Nanobody substitutions against glycine cleavage system H protein

The target is the bacterial glycine cleavage system H protein: MSDKKYSREHEWVETGADGIATIGITVHAQDALGDVVFVDLPEVGRVLAAGEVAGVVESVKAAADVYAPLSGEVTEVNEGLRNDPSLANSDPLGAGWFFRVRPSAPDEFGTLLDEPGYAEFVKSAS

The starting nanobody, numbered sequentially along its chain, is: QVQLVESGGGLVQAGGSLRLSCTASGYTSSIRSMAWYRQAPGKERELVAAIFIGDKTYYADSVKGRFTISRDNTKNTVSLQMDSLKPEDTAVYYCNARASLGREFLAPDFWGQGTQVTVSS

In silico complex, binder last:
């Protein structure tokens, strides 16, 4: 069973045992975008507020902002994704992760959707 | 709210060169990236070249080394220098701009009317 949580902006969040949150885009998001050709990732050390634009995804047919689903400091970005943006299409929930944050506001986790809630959100938005 | 005007298309012999230009007007402060697409008869529109945040560029494999995209932000103009043209480059070329106008999932984009490029053999 997935422990991923989801934003209404189509990001997923998964927290490791160390409390660090990994963020990427959902299967729905990469499908809607098409072939990803460029990603803009935040700088390590940047302090994000939840809802702030953290990066951009550009594809052959579309673009989307990537928002911070949680407040926190960026601890790592996926250099592999920067060098091979197609990872966002081929493995969006794994190797295609975007950035990691150290969360600063634990109460914000309650604002995120679980997997069934996200599925219902996508269904109702389409 | 963003209008795009292309110029520079025309007829050229294979091996020749053309330079396309696209100028944006209207609410141009919202533009984040600009690109050139092309559509040949009976084919789907394809991304040819783009210029993204930080002046990072993208080129389709079919045009790498032959086409160069550049941007003049002071004039809101993007150009496509097309060298070593081939008959298969024949298409209508469209300027595209993507803007950050709201929090819609996919950024709205804007298209020019297109300019015909014909490369004779």
């Amino acid at each position: 069973m997935s422990d991923k949580k989801y934003s209404r902006e189509h990001e997923w969040v998964e927290t490791g045992a160390d409390g660090i949150a990994t963020i990427g885009i959902t299967v729905h998001a990469q499908d809607a975008l098409g072939d990803v050709v460029f990603v803009d990732l935040p700088e390590v050390g940047r302090v994000l507020a939840a809802g702030e634009v953290a990066g951009v995804v550009e594809s052959v047919k579309a673009a989307a902002d990537v928002y911070a689903p949680l407040s926190g400091e960026v601890t790592e970005v996926n250099e592999g994704l920067r060098n091979d943006p197609s990872l966002a299409n081929s493995d969006p929930l794994g190797a295609g992760w975007f950035f990691r944050v150290r969360p600063s506001a634990p109460d914000e986790f309650g604002t995120l959707l679980d997997e069934p809630g996200y599925a219902e959100f996508v269904k109702s938005a389409s | 709210q963003v209008q795009l005007v292309e110029s520079g298309g025309g007829l050229v012999q294979a091996g020749g060169s053309l330079r396309l230009s696209c100028t944006a007007s209207g609410y141009t402060s919202s533009i984040r990236s600009m690109a050139w697409y092309r559509q040949a008869p009976g084919k789907e529109r394809e991304l040819v070249a783009a210029i993204f945040i930080g002046d990072k560029t993208y080129y389709a494999d079919s045009v790498k080394g032959r086409f160069t995209i550049s941007r003049d932000n002071t004039k809101n103009t993007v150009s496509l220098q097309m060298d070593s043209l081939k008959p298969e480059d024949t298409a209508v070329y469209y300027c595209n701009a993507r803007a950050s106008l709201g929090r819609e999932f996919l950024a709205p984009d804007f298209w020019g009317q297109g300019t015909q490029v014909t490369v004779s053999s």

All structures and binding effects described here are inferred by computation, not observed in experiments.

Q: What does F52S, in the nanobody's CDR2, do to the starting design?

A: It is predicted to diminish binding greatly, so the starting design remains the parent. Phe52 lies against the target's Val37, Phe38 and Glu58, whereas the serine variant cannot be placed reliably. A small polar side chain probably cannot cover this partly hydrophobic surface.

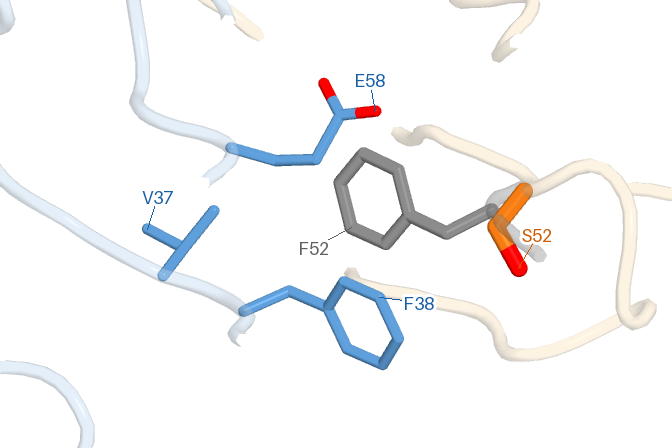
F52S laid onto the parent's pose near target Val37, Phe38 and Glu58, with the old side chain gray, the new one orange and target residues blue. Only one of the repeated predictions is pictured each time, with dashes for its possible hydrogen bonds; some don't hold up in repeat predictions, and the text doesn't count them.

Q: What happens when T28S in CDR1 is combined with S100K and A107Y in CDR3?

A: Predicted binding is improved, and all three are carried forward. Ser100 only grazes the target's Asp65, while Lys100 forms a salt bridge with it and a hydrogen bond to target Tyr67. Tyr107 keeps alanine's backbone hydrogen bond to target Ala63, extends over Val56, Ala64 and Asp65, and hydrogen-bonds to Asp65. Position 28 makes no lasting contact either way. The CDR3 changes look the likelier contributors, but this trial cannot separate the three.

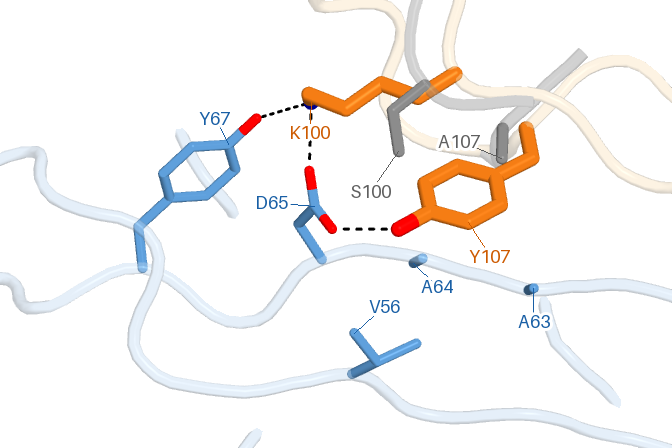
A107Y and S100K with target Val56, Ala63, Ala64, Asp65 and Tyr67.

Q: How does the new parent respond to P108D in CDR3?

A: Predicted affinity is higher, and Asp108 is kept. Neither proline nor aspartate holds a contact with the target. Elsewhere, the binder's Phe105 gains the target's helical Ala32 and Leu33, while Lys100 loses its links to Asp65 and Tyr67. Removing a rigid proline may let the loop settle differently, but the contacts do not clearly explain the gain.

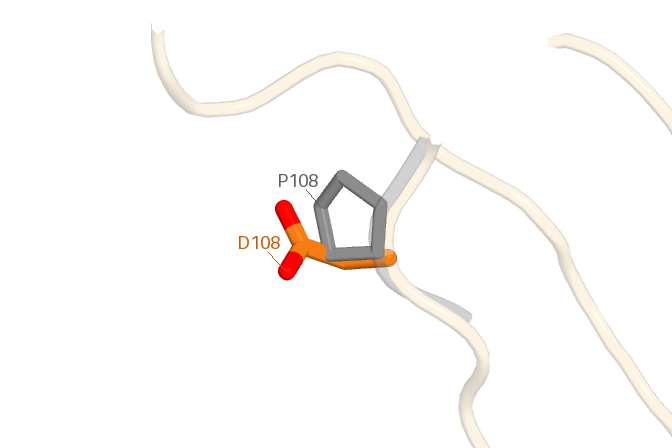
P108D, with no target residue close enough to be drawn.

Q: What is the effect of I53K, which adds a positive charge to CDR2?

A: Predicted binding is essentially unchanged, and the parent keeps Ile53. Both side chains rest against the target's Phe38 and Asp40, and lysine adds a salt bridge to Asp40. That bridge may only repay the cost of stripping water from the two charges.

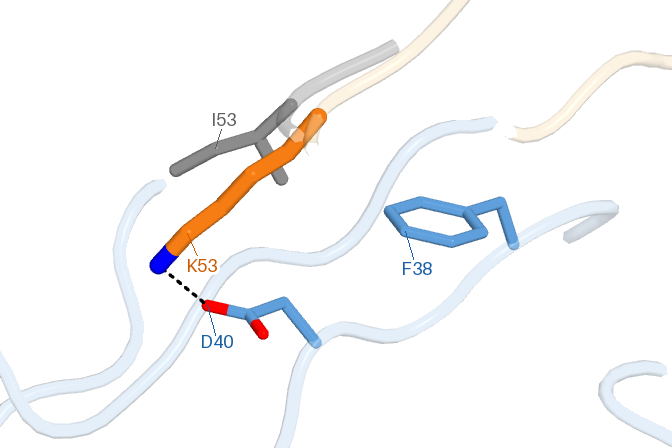
I53K with target Phe38 and Asp40.

Q: How does F105R, exchanging a CDR3 ring for a long charged side chain, fare?

A: The predicted effect is about neutral, so Phe105 stays. Its ring contacts the target's His10, Ala29, Ala32, Leu33 and Ala64. Arginine instead lies along target Glu9, Asp65 and Tyr67, hydrogen-bonding to the backbone of the first two. The binder's Arg32 also gains a salt bridge to target Asp40, while its Leu106 loses contact. New polar interactions seem to offset the lost hydrophobic ones.

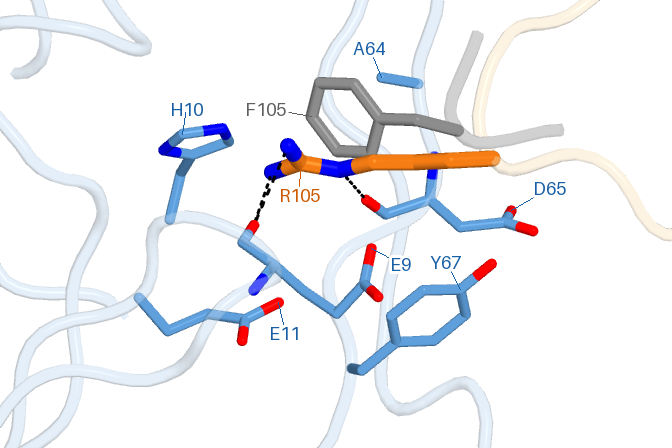
F105R, with the parent laid onto the new pose, near target Glu9, His10, Ala64, Asp65 and Tyr67.

Q: What does K56L in CDR2 do?

A: Predicted affinity is lower, and Lys56 is retained. Lysine and leucine both touch the target's Phe38, so the contacts leave the loss unexplained. Lysine's charge may suit the acidic neighbourhood of target Asp40.

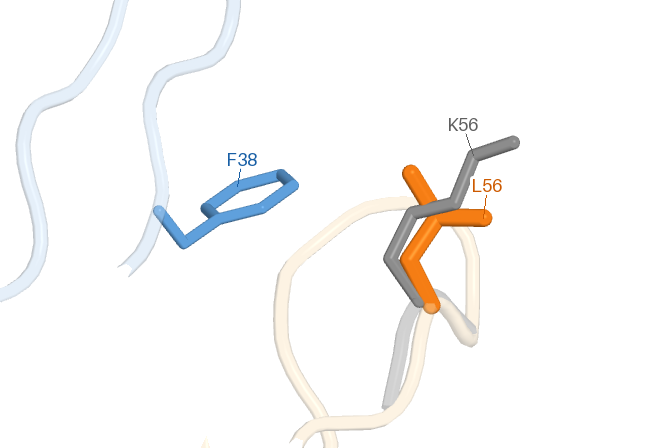
K56L with target Phe38.

Q: What follows from L106F in CDR3?

A: Predicted affinity is about the same, and the parent stands. Phe106 keeps leucine's contacts with the target's Leu33 and Ala62 and adds Ala32. Neighbouring Phe105, however, lets go of target Ala29, Ala32 and Leu33, while the binder's Lys100 regains its polar contacts. The two rings may compete for the same helix.

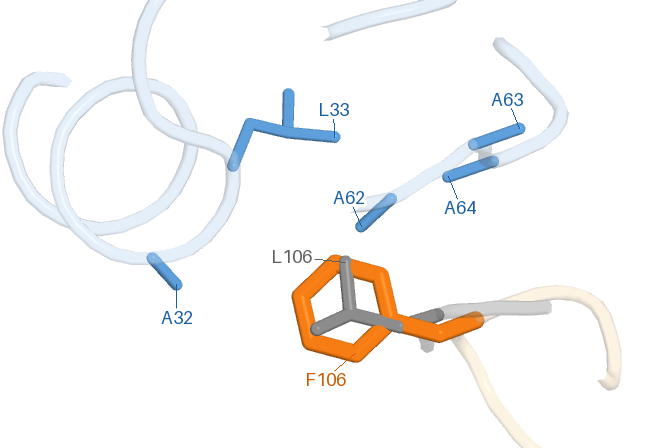
L106F with target Ala32, Leu33, Ala62, Ala63 and Ala64.

Q: How does I53V, which shortens a CDR2 side chain, compare with the parent?

A: Predicted binding is effectively unchanged, and the substitution is not adopted. Valine reaches the target's Phe38 and Asp40 just as isoleucine and lysine do, which suggests a tolerant position.

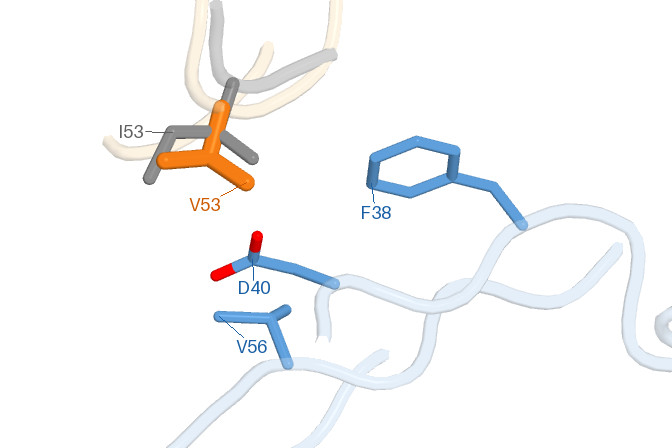
I53V with target Phe38, Asp40 and Val56.

Q: What is the effect of D109Q in CDR3?

A: It is predicted to boost binding and becomes part of the parent. Asp109 only brushes the target's Lys61, whereas Gln109 hydrogen-bonds to that residue's backbone. The longer, neutral amide probably reaches the main chain more easily, and shedding a negative charge may also suit this acidic target.

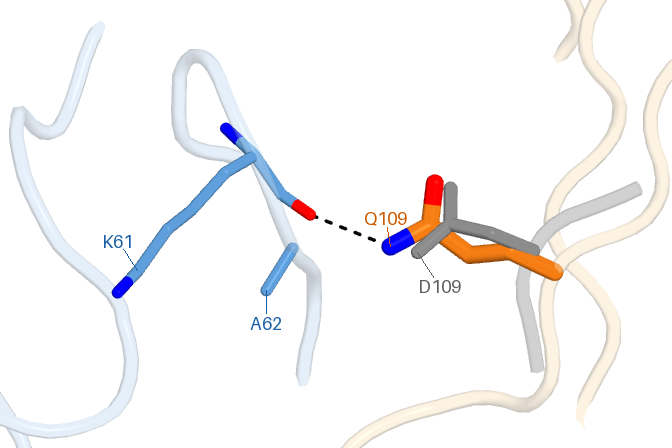
D109Q with target Lys61 and Ala62.

Q: What happens when F52Y in CDR2 accompanies R98N and Y107D in CDR3?

A: The predicted effect is strongly negative, and none is kept. Arg98 forms a salt bridge with the target's Glu58 and hydrogen bonds to the backbone of Ser59, Val60 and Ala62, while Asn98 merely touches Ala63. Asp107 holds on to target Ala63 but gives up Val56, Ala64 and Asp65. Tyr52 lacks phenylalanine's contact with target Val37, and the adjacent Ile53 disengages. The loss cannot be assigned to any one substitution.

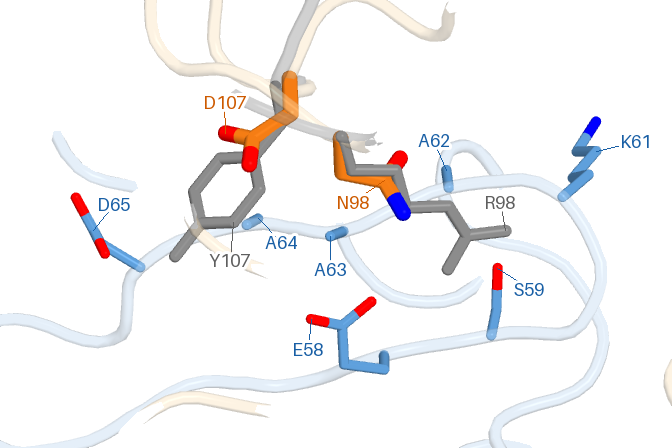
R98N and Y107D with target Glu58, Ser59 and Lys61 through Asp65.

Q: What does R98G do on its own?

A: Predicted binding is sharply reduced, so Arg98 stays. Glycine has no side chain to replace the salt bridge to target Glu58 or the hydrogen bonds to the adjoining backbone. The binder's Ser33 also loses its bond to Glu58, and CDR2 loses some hydrophobic contact. Arginine therefore appears to anchor the surrounding interface as well.

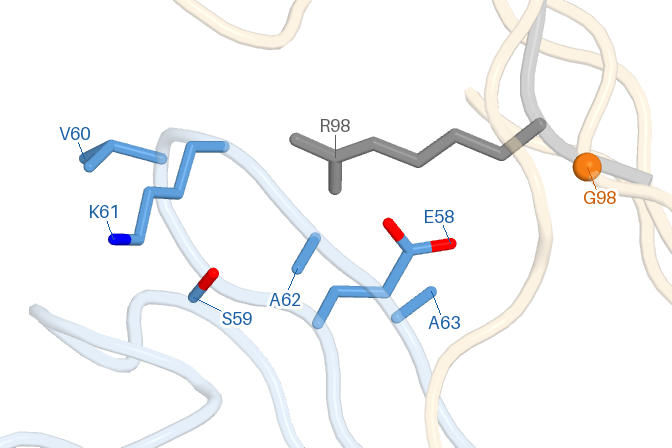
R98G with target Glu58 through Ala63.

Q: How does F105I in CDR3 fare?

A: It is predicted to diminish binding and is set aside. Where phenylalanine nestles among the target's His10, Ala64 and helix residues, isoleucine only skims the surface, and the binder's Leu106 loses target Leu33. A restored salt bridge from Lys100 to target Asp65 evidently does not compensate. Since arginine is tolerated here, reach may matter more than hydrophobicity alone.

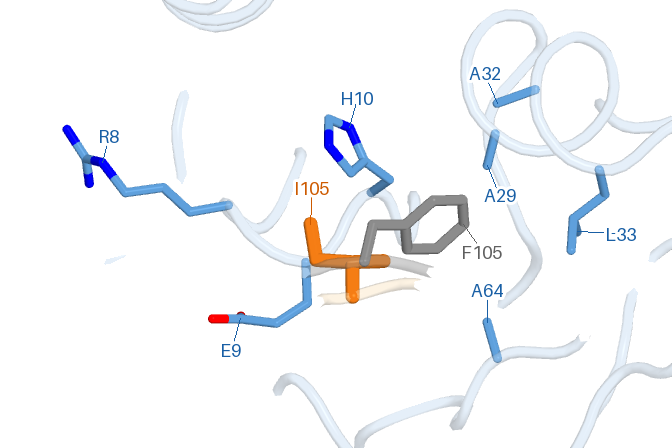
F105I with target Arg8, His10, Ala29, Ala32, Leu33 and Ala64.

Q: What follows from R98I, which places a branched hydrophobic side chain in CDR3?

A: Predicted affinity is much lower, and the parent is retained. Isoleucine sits against the target's Ala62 and Ala63, but its side chain can neither pair with Glu58 nor donate hydrogen bonds. Together with the glycine result, this suggests that nonpolar bulk cannot replace arginine's charge, length and hydrogen bonding.

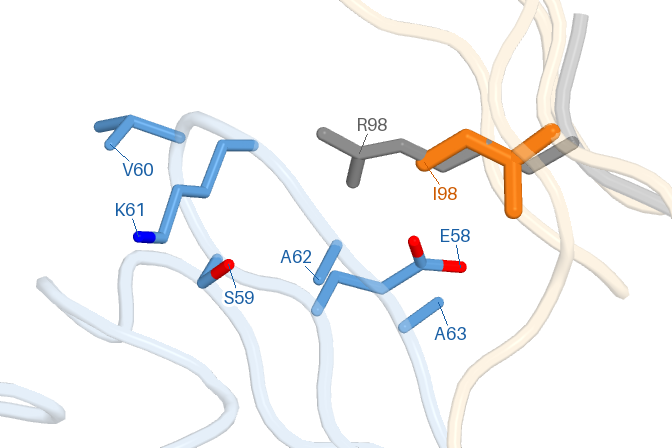
R98I with target Glu58 through Ala63.

Q: What is the combined effect of F52I in CDR2 with R98G and Y107F in CDR3?

A: Predicted binding is greatly reduced, and all three are dropped. Ile52 keeps the same target partners as phenylalanine, but Gly98 scarcely reaches target Val60 and the nanobody shifts. Phe107 now lies along target Val60, Lys61 and Ala62, its backbone bonding to Lys61 instead of Ala63. The binder's Ser33 and Tyr37 also switch hydrogen-bond partners. R98G alone causes a large predicted loss, so this trial says little about the other two substitutions.

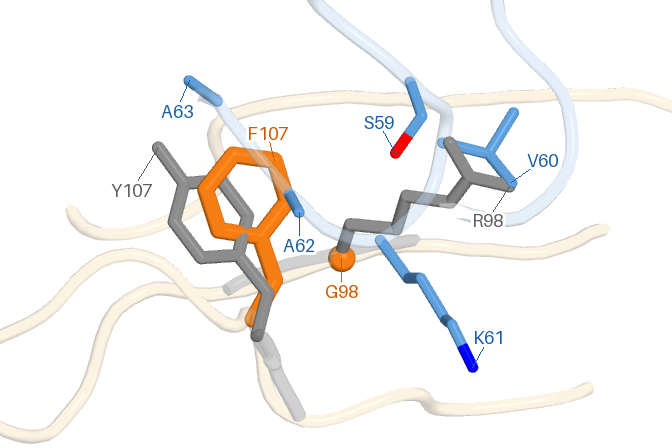
Y107F and R98G, with the parent laid onto the new pose, near target Ser59 through Ala63.

Q: What does S33I in CDR1 do?

A: The predicted effect is large and negative, so Ser33 remains. Serine hydrogen-bonds to the target's Glu58, whereas isoleucine presses a nonpolar group against this charged residue. The binder's Leu47, Phe52 and Ile53 lose hydrophobic contacts, although its Lys56 gains a salt bridge to target Asp40. Crowding a carboxylate while removing a hydrogen-bond partner is probably costly.

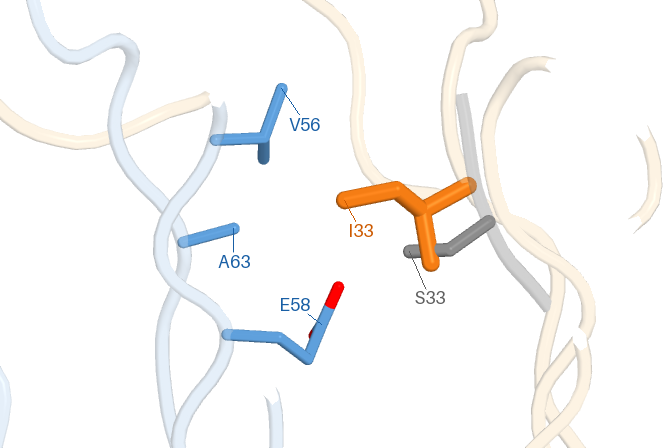
S33I with target Val56, Glu58 and Ala63.

The best design overall carries T28S, S100K, A107Y, P108D and D109Q, and its predicted affinity is much higher than that of the starting nanobody. Its interface is modelled with confidence, and its sequence is: QVQLVESGGGLVQAGGSLRLSCTASGYSSSIRSMAWYRQAPGKERELVAAIFIGDKTYYADSVKGRFTISRDNTKNTVSLQMDSLKPEDTAVYYCNARAKLGREFLYDQFWGQGTQVTVSS

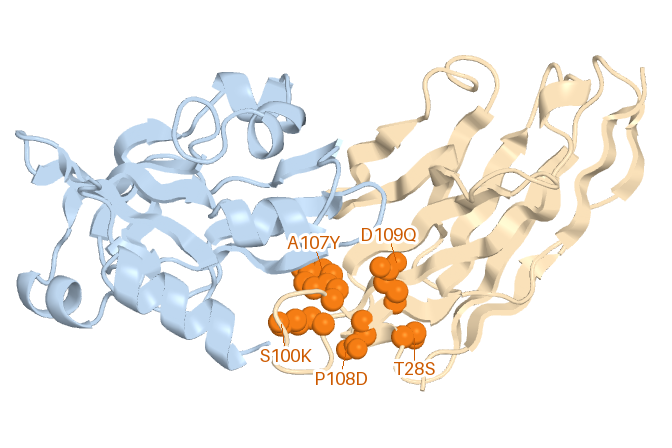
The whole final complex, with the target pale blue, the binder pale orange and side chains that differ from the start as orange spheres.

The predictions favor a binder that meets the target's Glu58 and the following loop with polar partners: arginine at 98, a small hydrogen-bonding serine at 33 and glutamine at 109. Framework Tyr37 and Leu47 also contact this loop, though neither is varied. Around this centre, the predictions favor the binder's Phe52 over target Val37 and Phe38, lysine at 56, and a far-reaching side chain at 105, either phenylalanine or arginine. Tyr107 covers the target strand from Ala63 to Asp65, although its benefit is never isolated, and aspartate is preferred to proline at 108 without any lasting contact.

Binder positions 53 and 106 accept the alternatives tried with no predicted gain, and an added salt bridge is no guarantee of improvement. The changes to avoid are replacing Arg98, putting nonpolar bulk at 33, shrinking Phe52 to serine, and placing leucine at 56 or isoleucine at 105.